# Fitting a helical minibinder to a RES domain-containing protein

The site on this RES domain-containing protein from Gammaproteobacteria posed a mixed chemical problem. Its helices exposed leucine, methionine and alanine, while the surrounding loops combined aromatic rings, charged side chains and polar backbone. A binder lying across it had to accommodate both oily and polar surfaces.

All structures and binding outcomes described here were predicted by computer, and none was measured.

Target sequence: MTLAYRVADRRHPLFDGGGAALRGARWNSVGRRVIYACDTLAGAMLEVLAHLPTTRFPRHHAYIRIEIPAAVSCLTADLTELPDWSAPESPAARRYGDRWLGERRACVLHVPSVIVPEGCNLLINPLHPEFEHLRASAPLDLHWDARLFGSDV

Starting binder sequence: HKFSISDEEIIEFFKQFNDVITEKILDELDKFIKKALENNTNPELKKRFKSILRIVKYLKKLLKKAKQ

Predicted complex (target, then binder):
């Protein structure tokens, strides 16, 4: 059993890969459904903080916890064939991810992170036959603890 | 490519996760950010990481006060 965490804008489904398909990302072209997750919640938060746009400040973040059974197929990206995967908008990383998605060799791909070197990012292919075995929580809502923010007036 | 992020924006992000902000999460963020600062040469990204780290340290202080 592997646990993963995804932090994203709750106004959209968090477990269908639609967000990545809409905009593209490091490991996928526009139009390709894939779910980006991290093996720690802190890592997932930092990934979002590192890439937050300053011209549009989203206020609708939530997270899900993803349970990945041990029987689900997993691969690890072969970095020896991806020397510039860490470059901004790396074409090699995007081609690698697109090929992996199209071939459906595994449901999960472990990829490195430029942001959290000791954590692992995971890609999950929602079109893989084994995807039905994964379980995700409902989006976990924020509950204000007034002691942290609301009572300092 | 990235514009700078303000302290207010970082705080607003953390307010969205208020019920899960614990000492453990803040300590993990502190560790990851410090590691990222060691490994990154992009000045704009380093500026963003320094701002996030400052806010993380501020939240750790607030959490200690809230436990009194």
């Amino acid at each position: 059993m592997t646990l993963a965490y995804r932090v994203a804008d709750r106004r959209h489904p968090l477990f269908d890969g639609g967000g990545a398909a809409l905009r593209g990302a490091r490991w996928n072209s526009v139009g390709r459904r894939v779910i980006y997750a991290c093996d720690t919640l802190a890592g997932a938060m930092l990934e979002v903080l590192a890439h937050l746009p300053t011209t549009r400040f989203p206020r609708h973040h939530a997270y899900i916890r993803i349970e990945i059974p041990a029987a689900v197929s997993c691969l690890t990206a072969d970095l020896t064939e991806l020397p510039d995967w860490s470059a901004p908008e790396s074409p090699a990383a995007r081609r690698y991810g697109d090929r992996w998605l199209g071939e459906r060799r595994a449901c999960v791909l472990h990829v490195p992170s430029v942001i959290v070197p000791e954590g692992c990012n995971l890609l999950i292919n929602p079109l893989h036959p084994e995807f039905e075995h994964l379980r995700a929580s409902a989006p976990l809502d924020l509950h204000w603890d007034a002691r942290l923010f609301g009572s300092d007036v | 490519h990235k514009f700078s992020i303000s302290d207010e924006e970082i705080i607003e992000f953390f307010k969205q996760f208020n019920d899960v902000i614990t000492e453990k999460i803040l300590d993990e963020l502190d560790k990851f950010i410090k590691k990222a600062l060691e490994n990154n040469t992009n000045p704009e990204l380093k500026k963003r990481f320094k701002s996030i780290l400052r806010i993380v340290k501020y939240l750790k202080k607030l959490l200690k006060k809230a436990k009194q």

The binder had 68 residues and three helices. On its first helix, F13 and F17 lay against target V7, M45 and H61. Its second helix crossed target A42 and L46, and its third ran from target A50 to L148 and F149. Each variant was made from the current lead, the best design up to that point, and compared with it.

## Around the target's M45–H51 helix

V20L/R48F ranked worse than the starting design. Binder R48 had hydrogen-bonded to the backbone of target L49, A50 and L52, where a helix ended. Phenylalanine lay against target L49 and A50 but could not donate those bonds, while binder L20 added contact with target L142. The lost bonds were a plausible cause, although the two substitutions were not separated.

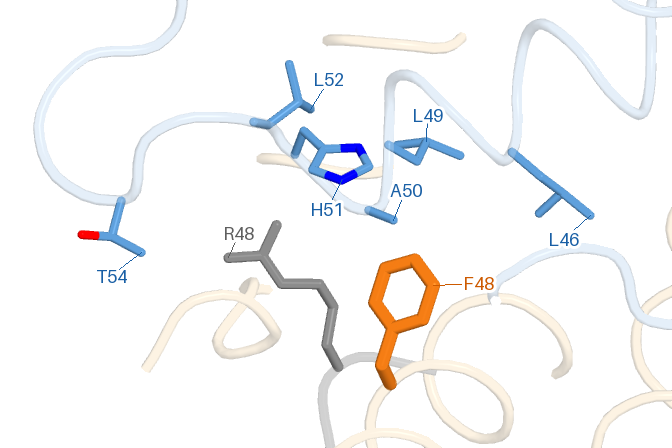
Binder R48F beside target L49, A50 and L52, with the old side chain in gray, the new one in orange and target residues in blue. Throughout, dashed lines are the polar contacts of just the one model drawn; only those that persist from model to model count as bonds in the text.

I33T/N39R/A66I was predicted to be helpful and became the current lead. Threonine preserved the contact with target L46. Arginine settled against target P117, which asparagine had only grazed, and isoleucine reached target R147 and L148 more fully than alanine had. Better coverage of the site's edges may have explained the gain, but no single substitution could be credited.

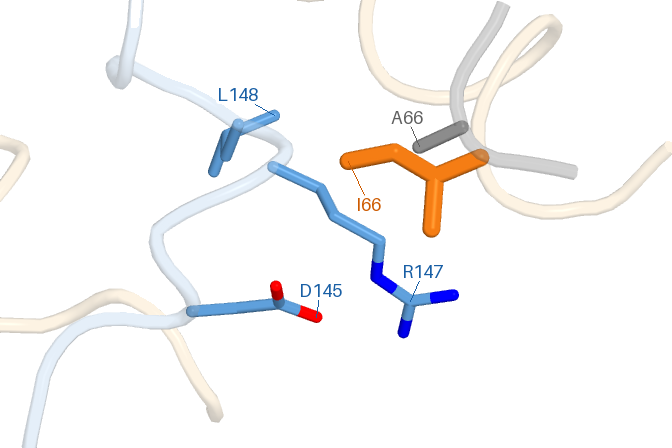
Binder A66I near target D145, R147 and L148.

With R48I, computed binding went down. Isoleucine touched target P53 but gave up the arginine's backbone hydrogen bonds and its contact with target A50, and binder E12 lost target F57. This lone substitution showed that the arginine mattered to the prediction. Carbonyls at the end of a helix lack their usual partners, so a long, positively charged donor probably suited this spot.

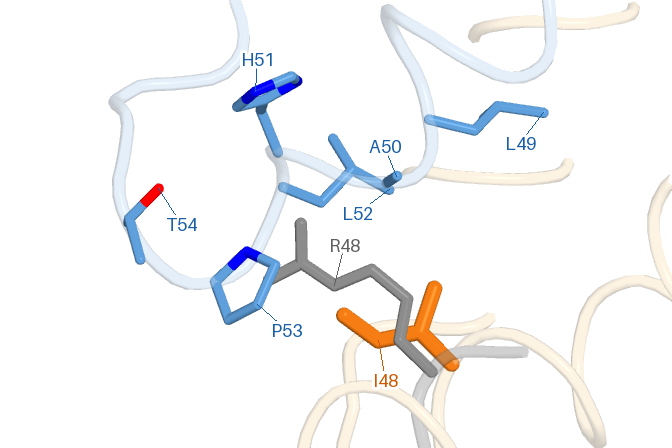
Binder R48I alongside target L49, A50, L52 and P53.

F3E/I5V/L29M was predicted to be harmless, and the current lead was retained. Binder position 3 stayed at the fringe of target T54, and valine still met target L52. Methionine added target L46 to the leucine's contacts with A42 and M45. Neither this nor new backbone hydrogen bonds to target H143 and D145 brought a net benefit.

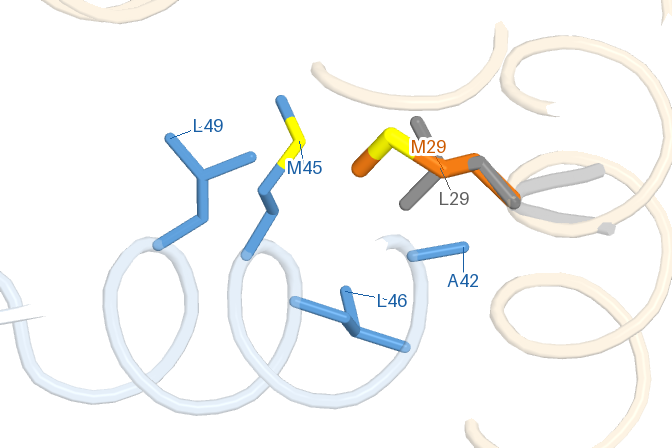
Binder L29M among target A42, M45, L46 and L49.

F3D/K35E/R48W was predicted to destabilize the complex greatly. Tryptophan covered target L49, A50 and L52 without hydrogen-bonding to them. K35E removed a salt bridge to target E118 and placed a like charge in its neighborhood, while binder D3 made no lasting contact. The polar losses at binder positions 35 and 48 may have compounded each other.

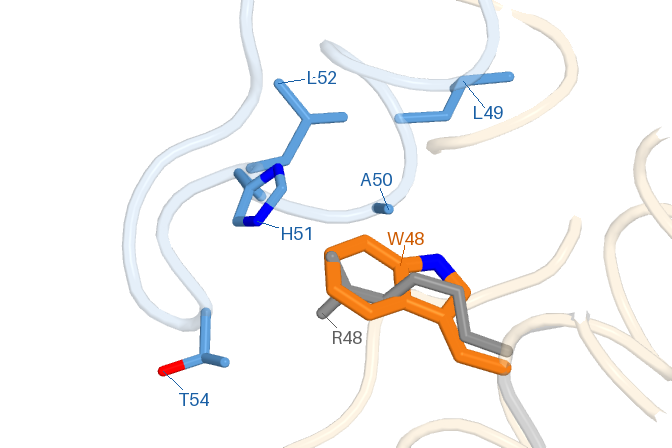
Binder R48W next to target L49, A50 and L52.

## The P117 loop and the surface around target M45

K15A/F32L/K35M ranked about level with the current lead and was not kept. Alanine still contacted target W144 and F149. Leucine held on to target A42 and exchanged G43 and V116 for P117, which methionine also touched. The salt bridge to target E118 disappeared without a net penalty, suggesting that it was dispensable in this combination.

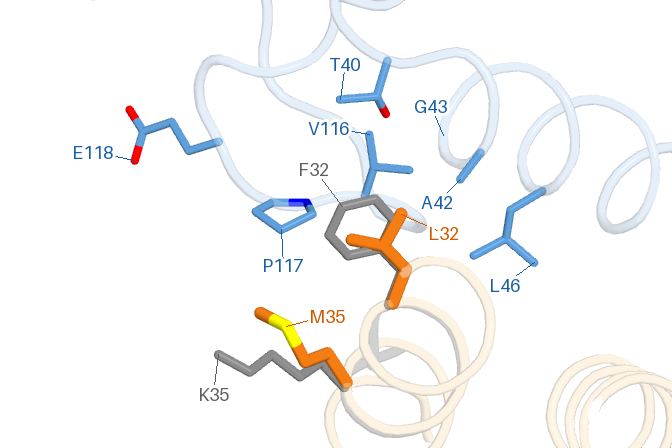
Binder F32L/K35M with target A42, G43, V116, P117 and E118.

F13Y was predicted to be harmful. The phenylalanine had nestled among target V7, M45, V48, L49, F57 and H61. With tyrosine, the binder shifted, and the new ring lay by target H143 and L148, hydrogen-bonding to the H143 backbone. Burying a hydroxyl without a partner is costly, so the largely nonpolar pocket probably could not accommodate it.

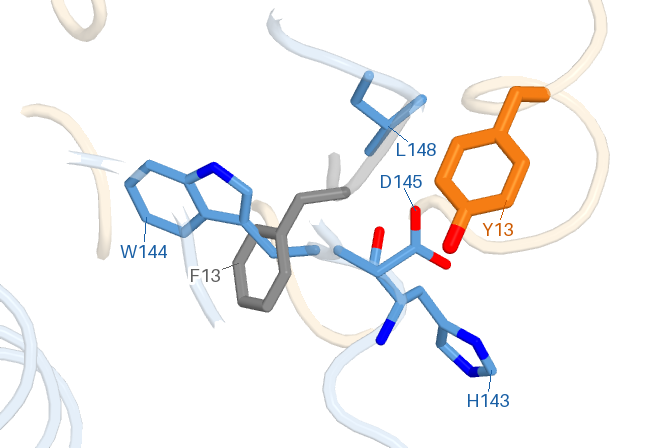
Binder F13Y near target H143, W144 and L148, with the old binder laid onto the new pose.

Computed binding fell with E9D/A36G/R48L. Aspartate kept the contact with target F57, and glycine only skimmed target I115 and P117. Leucine retained target A50 but none of the arginine's hydrogen bonds. That loss matched the earlier results at binder position 48, though glycine could also have loosened the second helix.

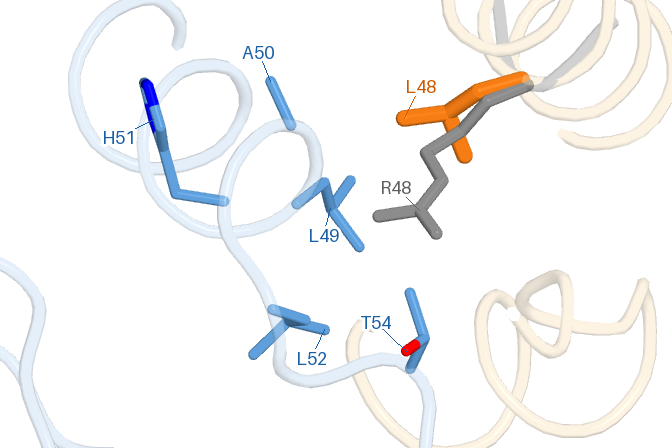
Binder R48L beside target L49, A50, H51 and L52.

F17L/F32R/L45M ranked worse. Binder L17 gained target L142 but lost the ring's contacts with V7, H61 and Y63. Arginine at binder position 32 made only glancing contacts where phenylalanine had rested on target A42, G43 and V116, and binder M45 kept target A50. Removing either aromatic ring could have accounted for the decline.

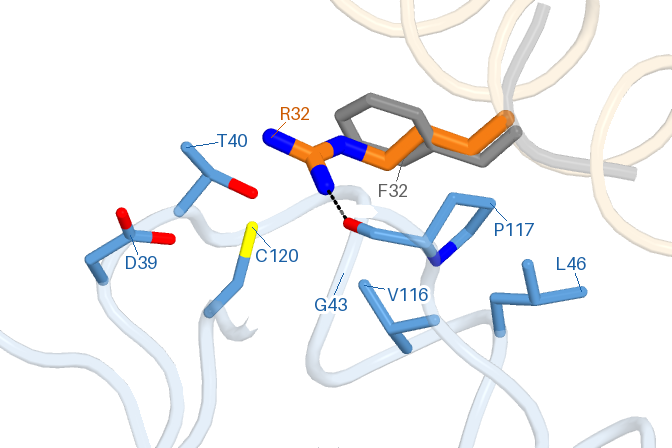
Binder F32R facing target T40, G43, L46, V116 and P117.

## The target's L52–H60 loop and its flanks

K2M/R48E sent computed binding sharply down. Binder K2 had hardly reached target T54, so little contact was lost there. Glutamate at binder position 48 made no hydrogen bonds to the target backbone and only brushed L49 and A50. A negative charge facing the carbonyl oxygens at the helix end offered the likeliest explanation for so large a drop.

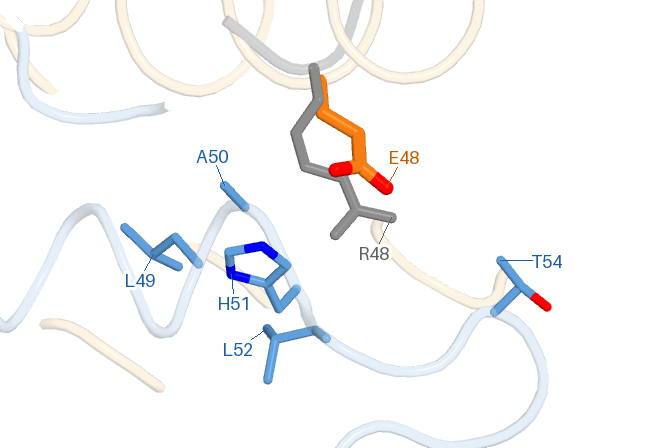
Binder R48E near target L49, A50 and L52.

E9R/Q16Y/K35V left computed binding about the same and was not carried forward. Binder R9 stretched along target T54 to F57, hydrogen-bonding to the backbone of T54, T55 and R56. Tyrosine kept target R59 but lost the glutamine's hydrogen bonds to H60 and H61, and valine gave up the salt bridge to target E118. Gains and losses may have cancelled, so this did not show that each substitution was neutral.

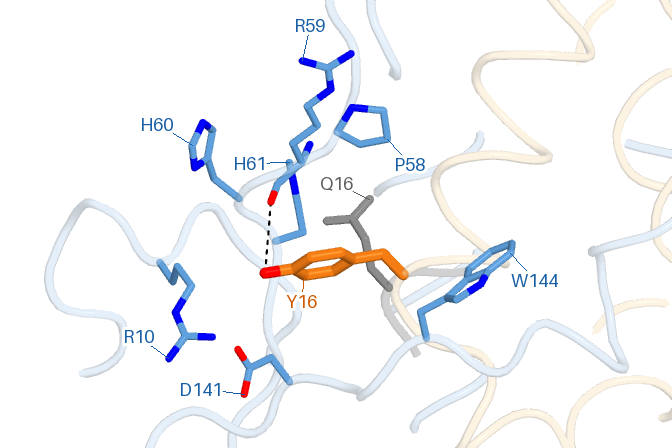
Binder Q16Y alongside target P58, R59, H60 and H61.

F14Y/K31A/L59Y was predicted to be very harmful. The binder changed position, and its Y14 found no steady partner where phenylalanine had contacted target L49 and F149. Binder Y59 lost target F149 and merely grazed D145, while K31A removed only a marginal contact with target E118. As with F13Y, an added hydroxyl may have upset a nonpolar fit, but the cause could not be assigned to either tyrosine.

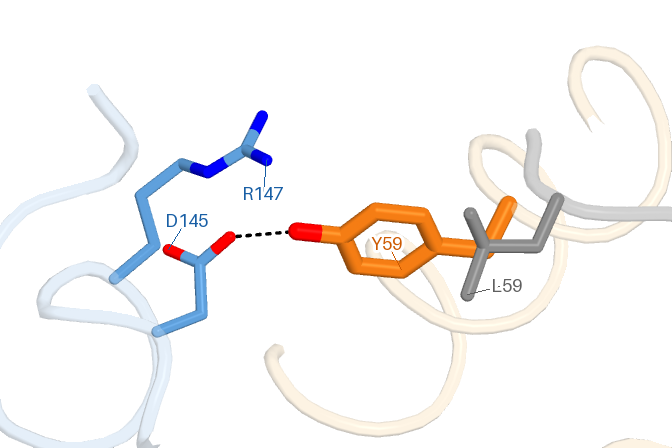
Binder L59Y by target D145 and R147, with the old binder superimposed on the new pose.

E9I was predicted to stabilize the complex and joined the current lead. Glutamate had contacted target F57, whereas isoleucine also reached L52 and T54. Nearby, binder I10 gained target L49, and binder F13 gained target L52. A branched hydrocarbon apparently suited this oily face of the loop better than a carboxylate. The gain came even though binder R48 lost its hydrogen bond to target A50.

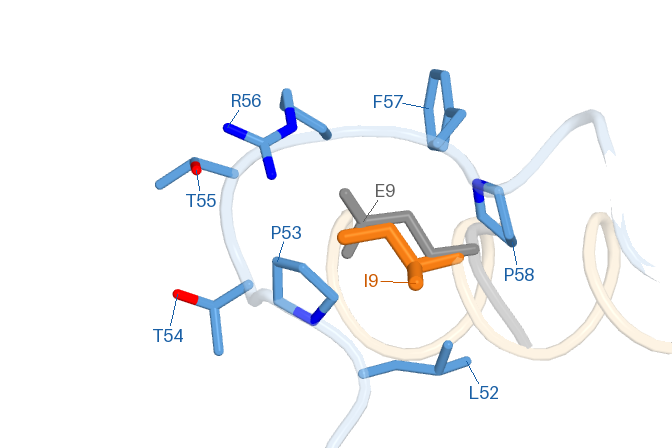
Binder E9I against target L52, T54, F57 and P58.

R48Y ranked worse than this new lead. Tyrosine preserved a hydrogen bond to the backbone of target L49 but lost the one to L52, and binder L45 and F49 parted from target A50 and I115, respectively. A hydroxyl seemed an incomplete replacement for the arginine's guanidinium group, which can span several acceptors.

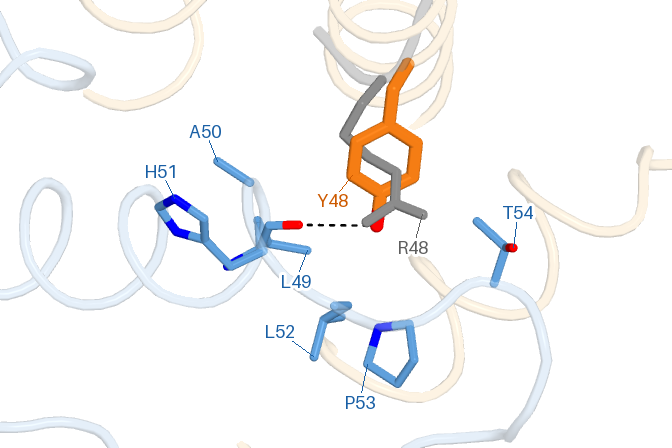
Binder R48Y with target L49, A50, L52 and P53.

L29I/R48L was predicted to destabilize the complex. Isoleucine kept target A42 and M45 but no longer reached L46. Leucine at binder position 48 touched target A50 without bonding to the backbone. The missing hydrogen bonds were again the probable cause, with a possible contribution from L29I.

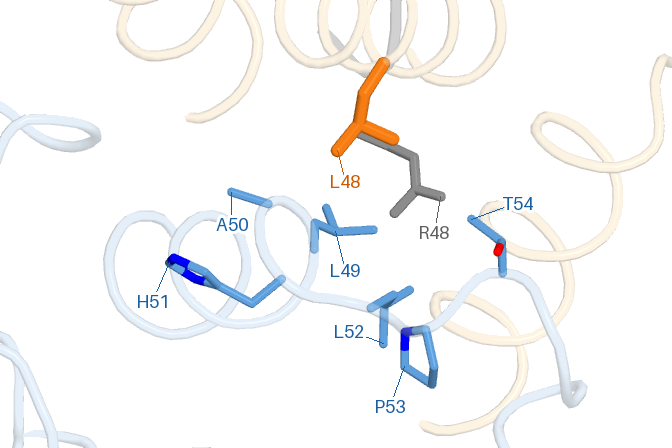
Binder R48L next to target L49, A50, L52 and P53.

## From target L148 and F149 back to the helical face

Computed binding went up with L59E/L62R, which became the current lead. The binder leucines had contacted target F149 and L148, respectively, and neither charged replacement kept a steady contact. Binder F14 and K15 also let go of target F149. Elsewhere, binder E12 gained a salt bridge to target R59, binder I9 reached target P58, and binder Q16 hydrogen-bonded to that proline's backbone. The binder may have seated better on this loop, but the contacts of the substituted residues did not themselves explain the gain.

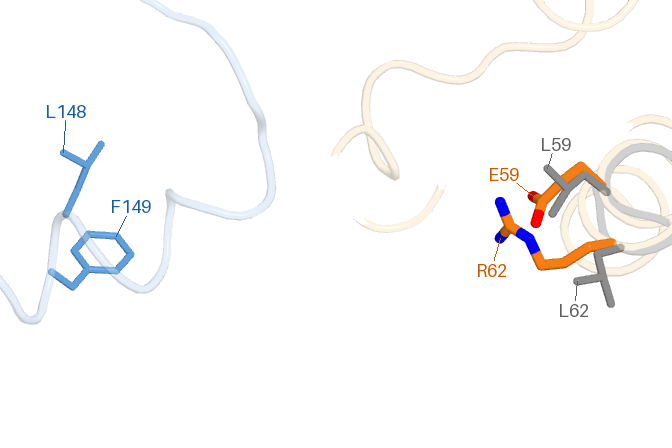
Binder L59E/L62R shown with target L148 and F149.

F32D was predicted to be harmful. The ring had lain over target A42 and G43, whereas aspartate only skirted G43, L46, V116 and P117. A restored salt bridge between binder K35 and target E118 did not compensate. Together with the leucine and arginine variants, this suggested that binder position 32 favored a nonpolar side chain over either charge.

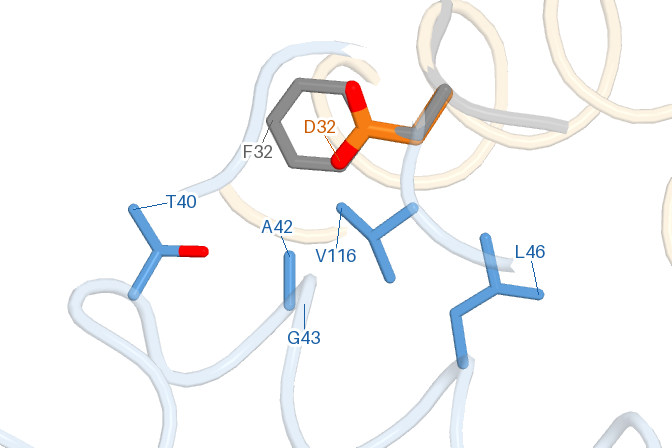
Binder F32D opposite target A42, G43, L46 and V116.

D19G/N42D made no appreciable difference to the ranking and was not retained. Binder position 19 had only a faint contact with target L142 before and after, and binder position 42 sat in a loop with no consistent target partner. Their peripheral locations probably explained the tolerance.

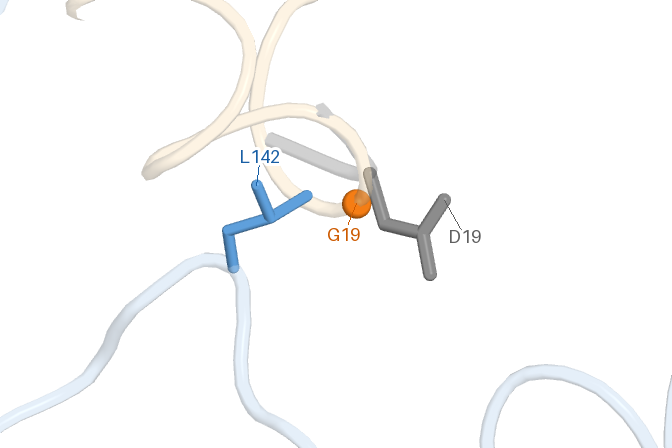
Binder D19G near target L142.

I10V was predicted to be harmless, leaving the current lead in place. Valine, one carbon smaller than isoleucine, still contacted target L49, although binder I21 lost target M45. Either branched side chain appeared sufficient here.

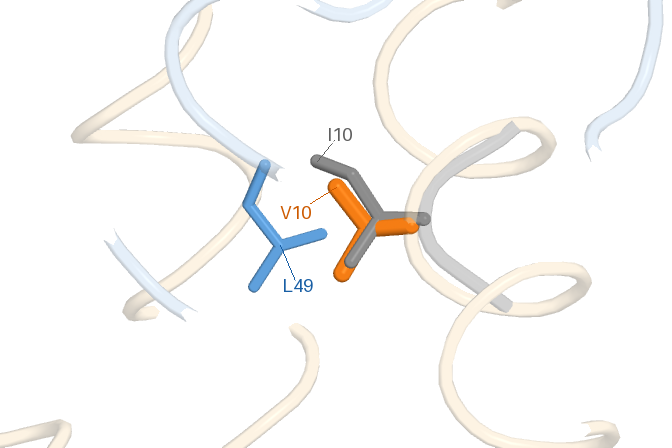
Binder I10V beside target L49.

## The interface as a whole

The best design carried E9I/I33T/N39R/L59E/L62R/A66I. It ranked far better than the starting design, and its interface was predicted with confidence.

Final binder sequence: HKFSISDEIIIEFFKQFNDVITEKILDELDKFTKKALERNTNPELKKRFKSILRIVKYEKKRLKKIKQ

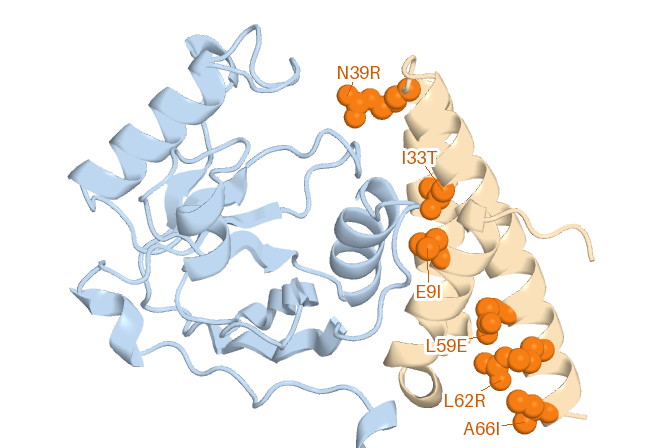
The final complex, with the target in pale blue, the binder in pale orange and side chains that differ from the start as orange spheres.

The predictions favored a nonpolar center, with binder F13 and F17 against target V7, M45 and H61, and binder F14 and a branched residue at position 10 against target L49. They preferred isoleucine to glutamate at binder position 9, beside target L52 and F57, and favored hydrophobic side chains at binder positions 29 and 32, over target A42.

The clearest polar preference was for arginine at binder position 48, donating hydrogen bonds to the backbone of target L49 and L52. Every variant that replaced it ranked worse. Binder E12 and Q16 supplied further polar contacts along target P58 to H61, though their individual value was not established. Neither the salt bridge to target E118 nor the leucine contacts with target L148 and F149 appeared necessary.

The predictions argued against replacing binder R48, placing a charge at binder position 32, or adding a hydroxyl to binder F13. Less directly, since other substitutions came with them, they also disfavored tyrosine at binder position 14 and a smaller side chain at position 17.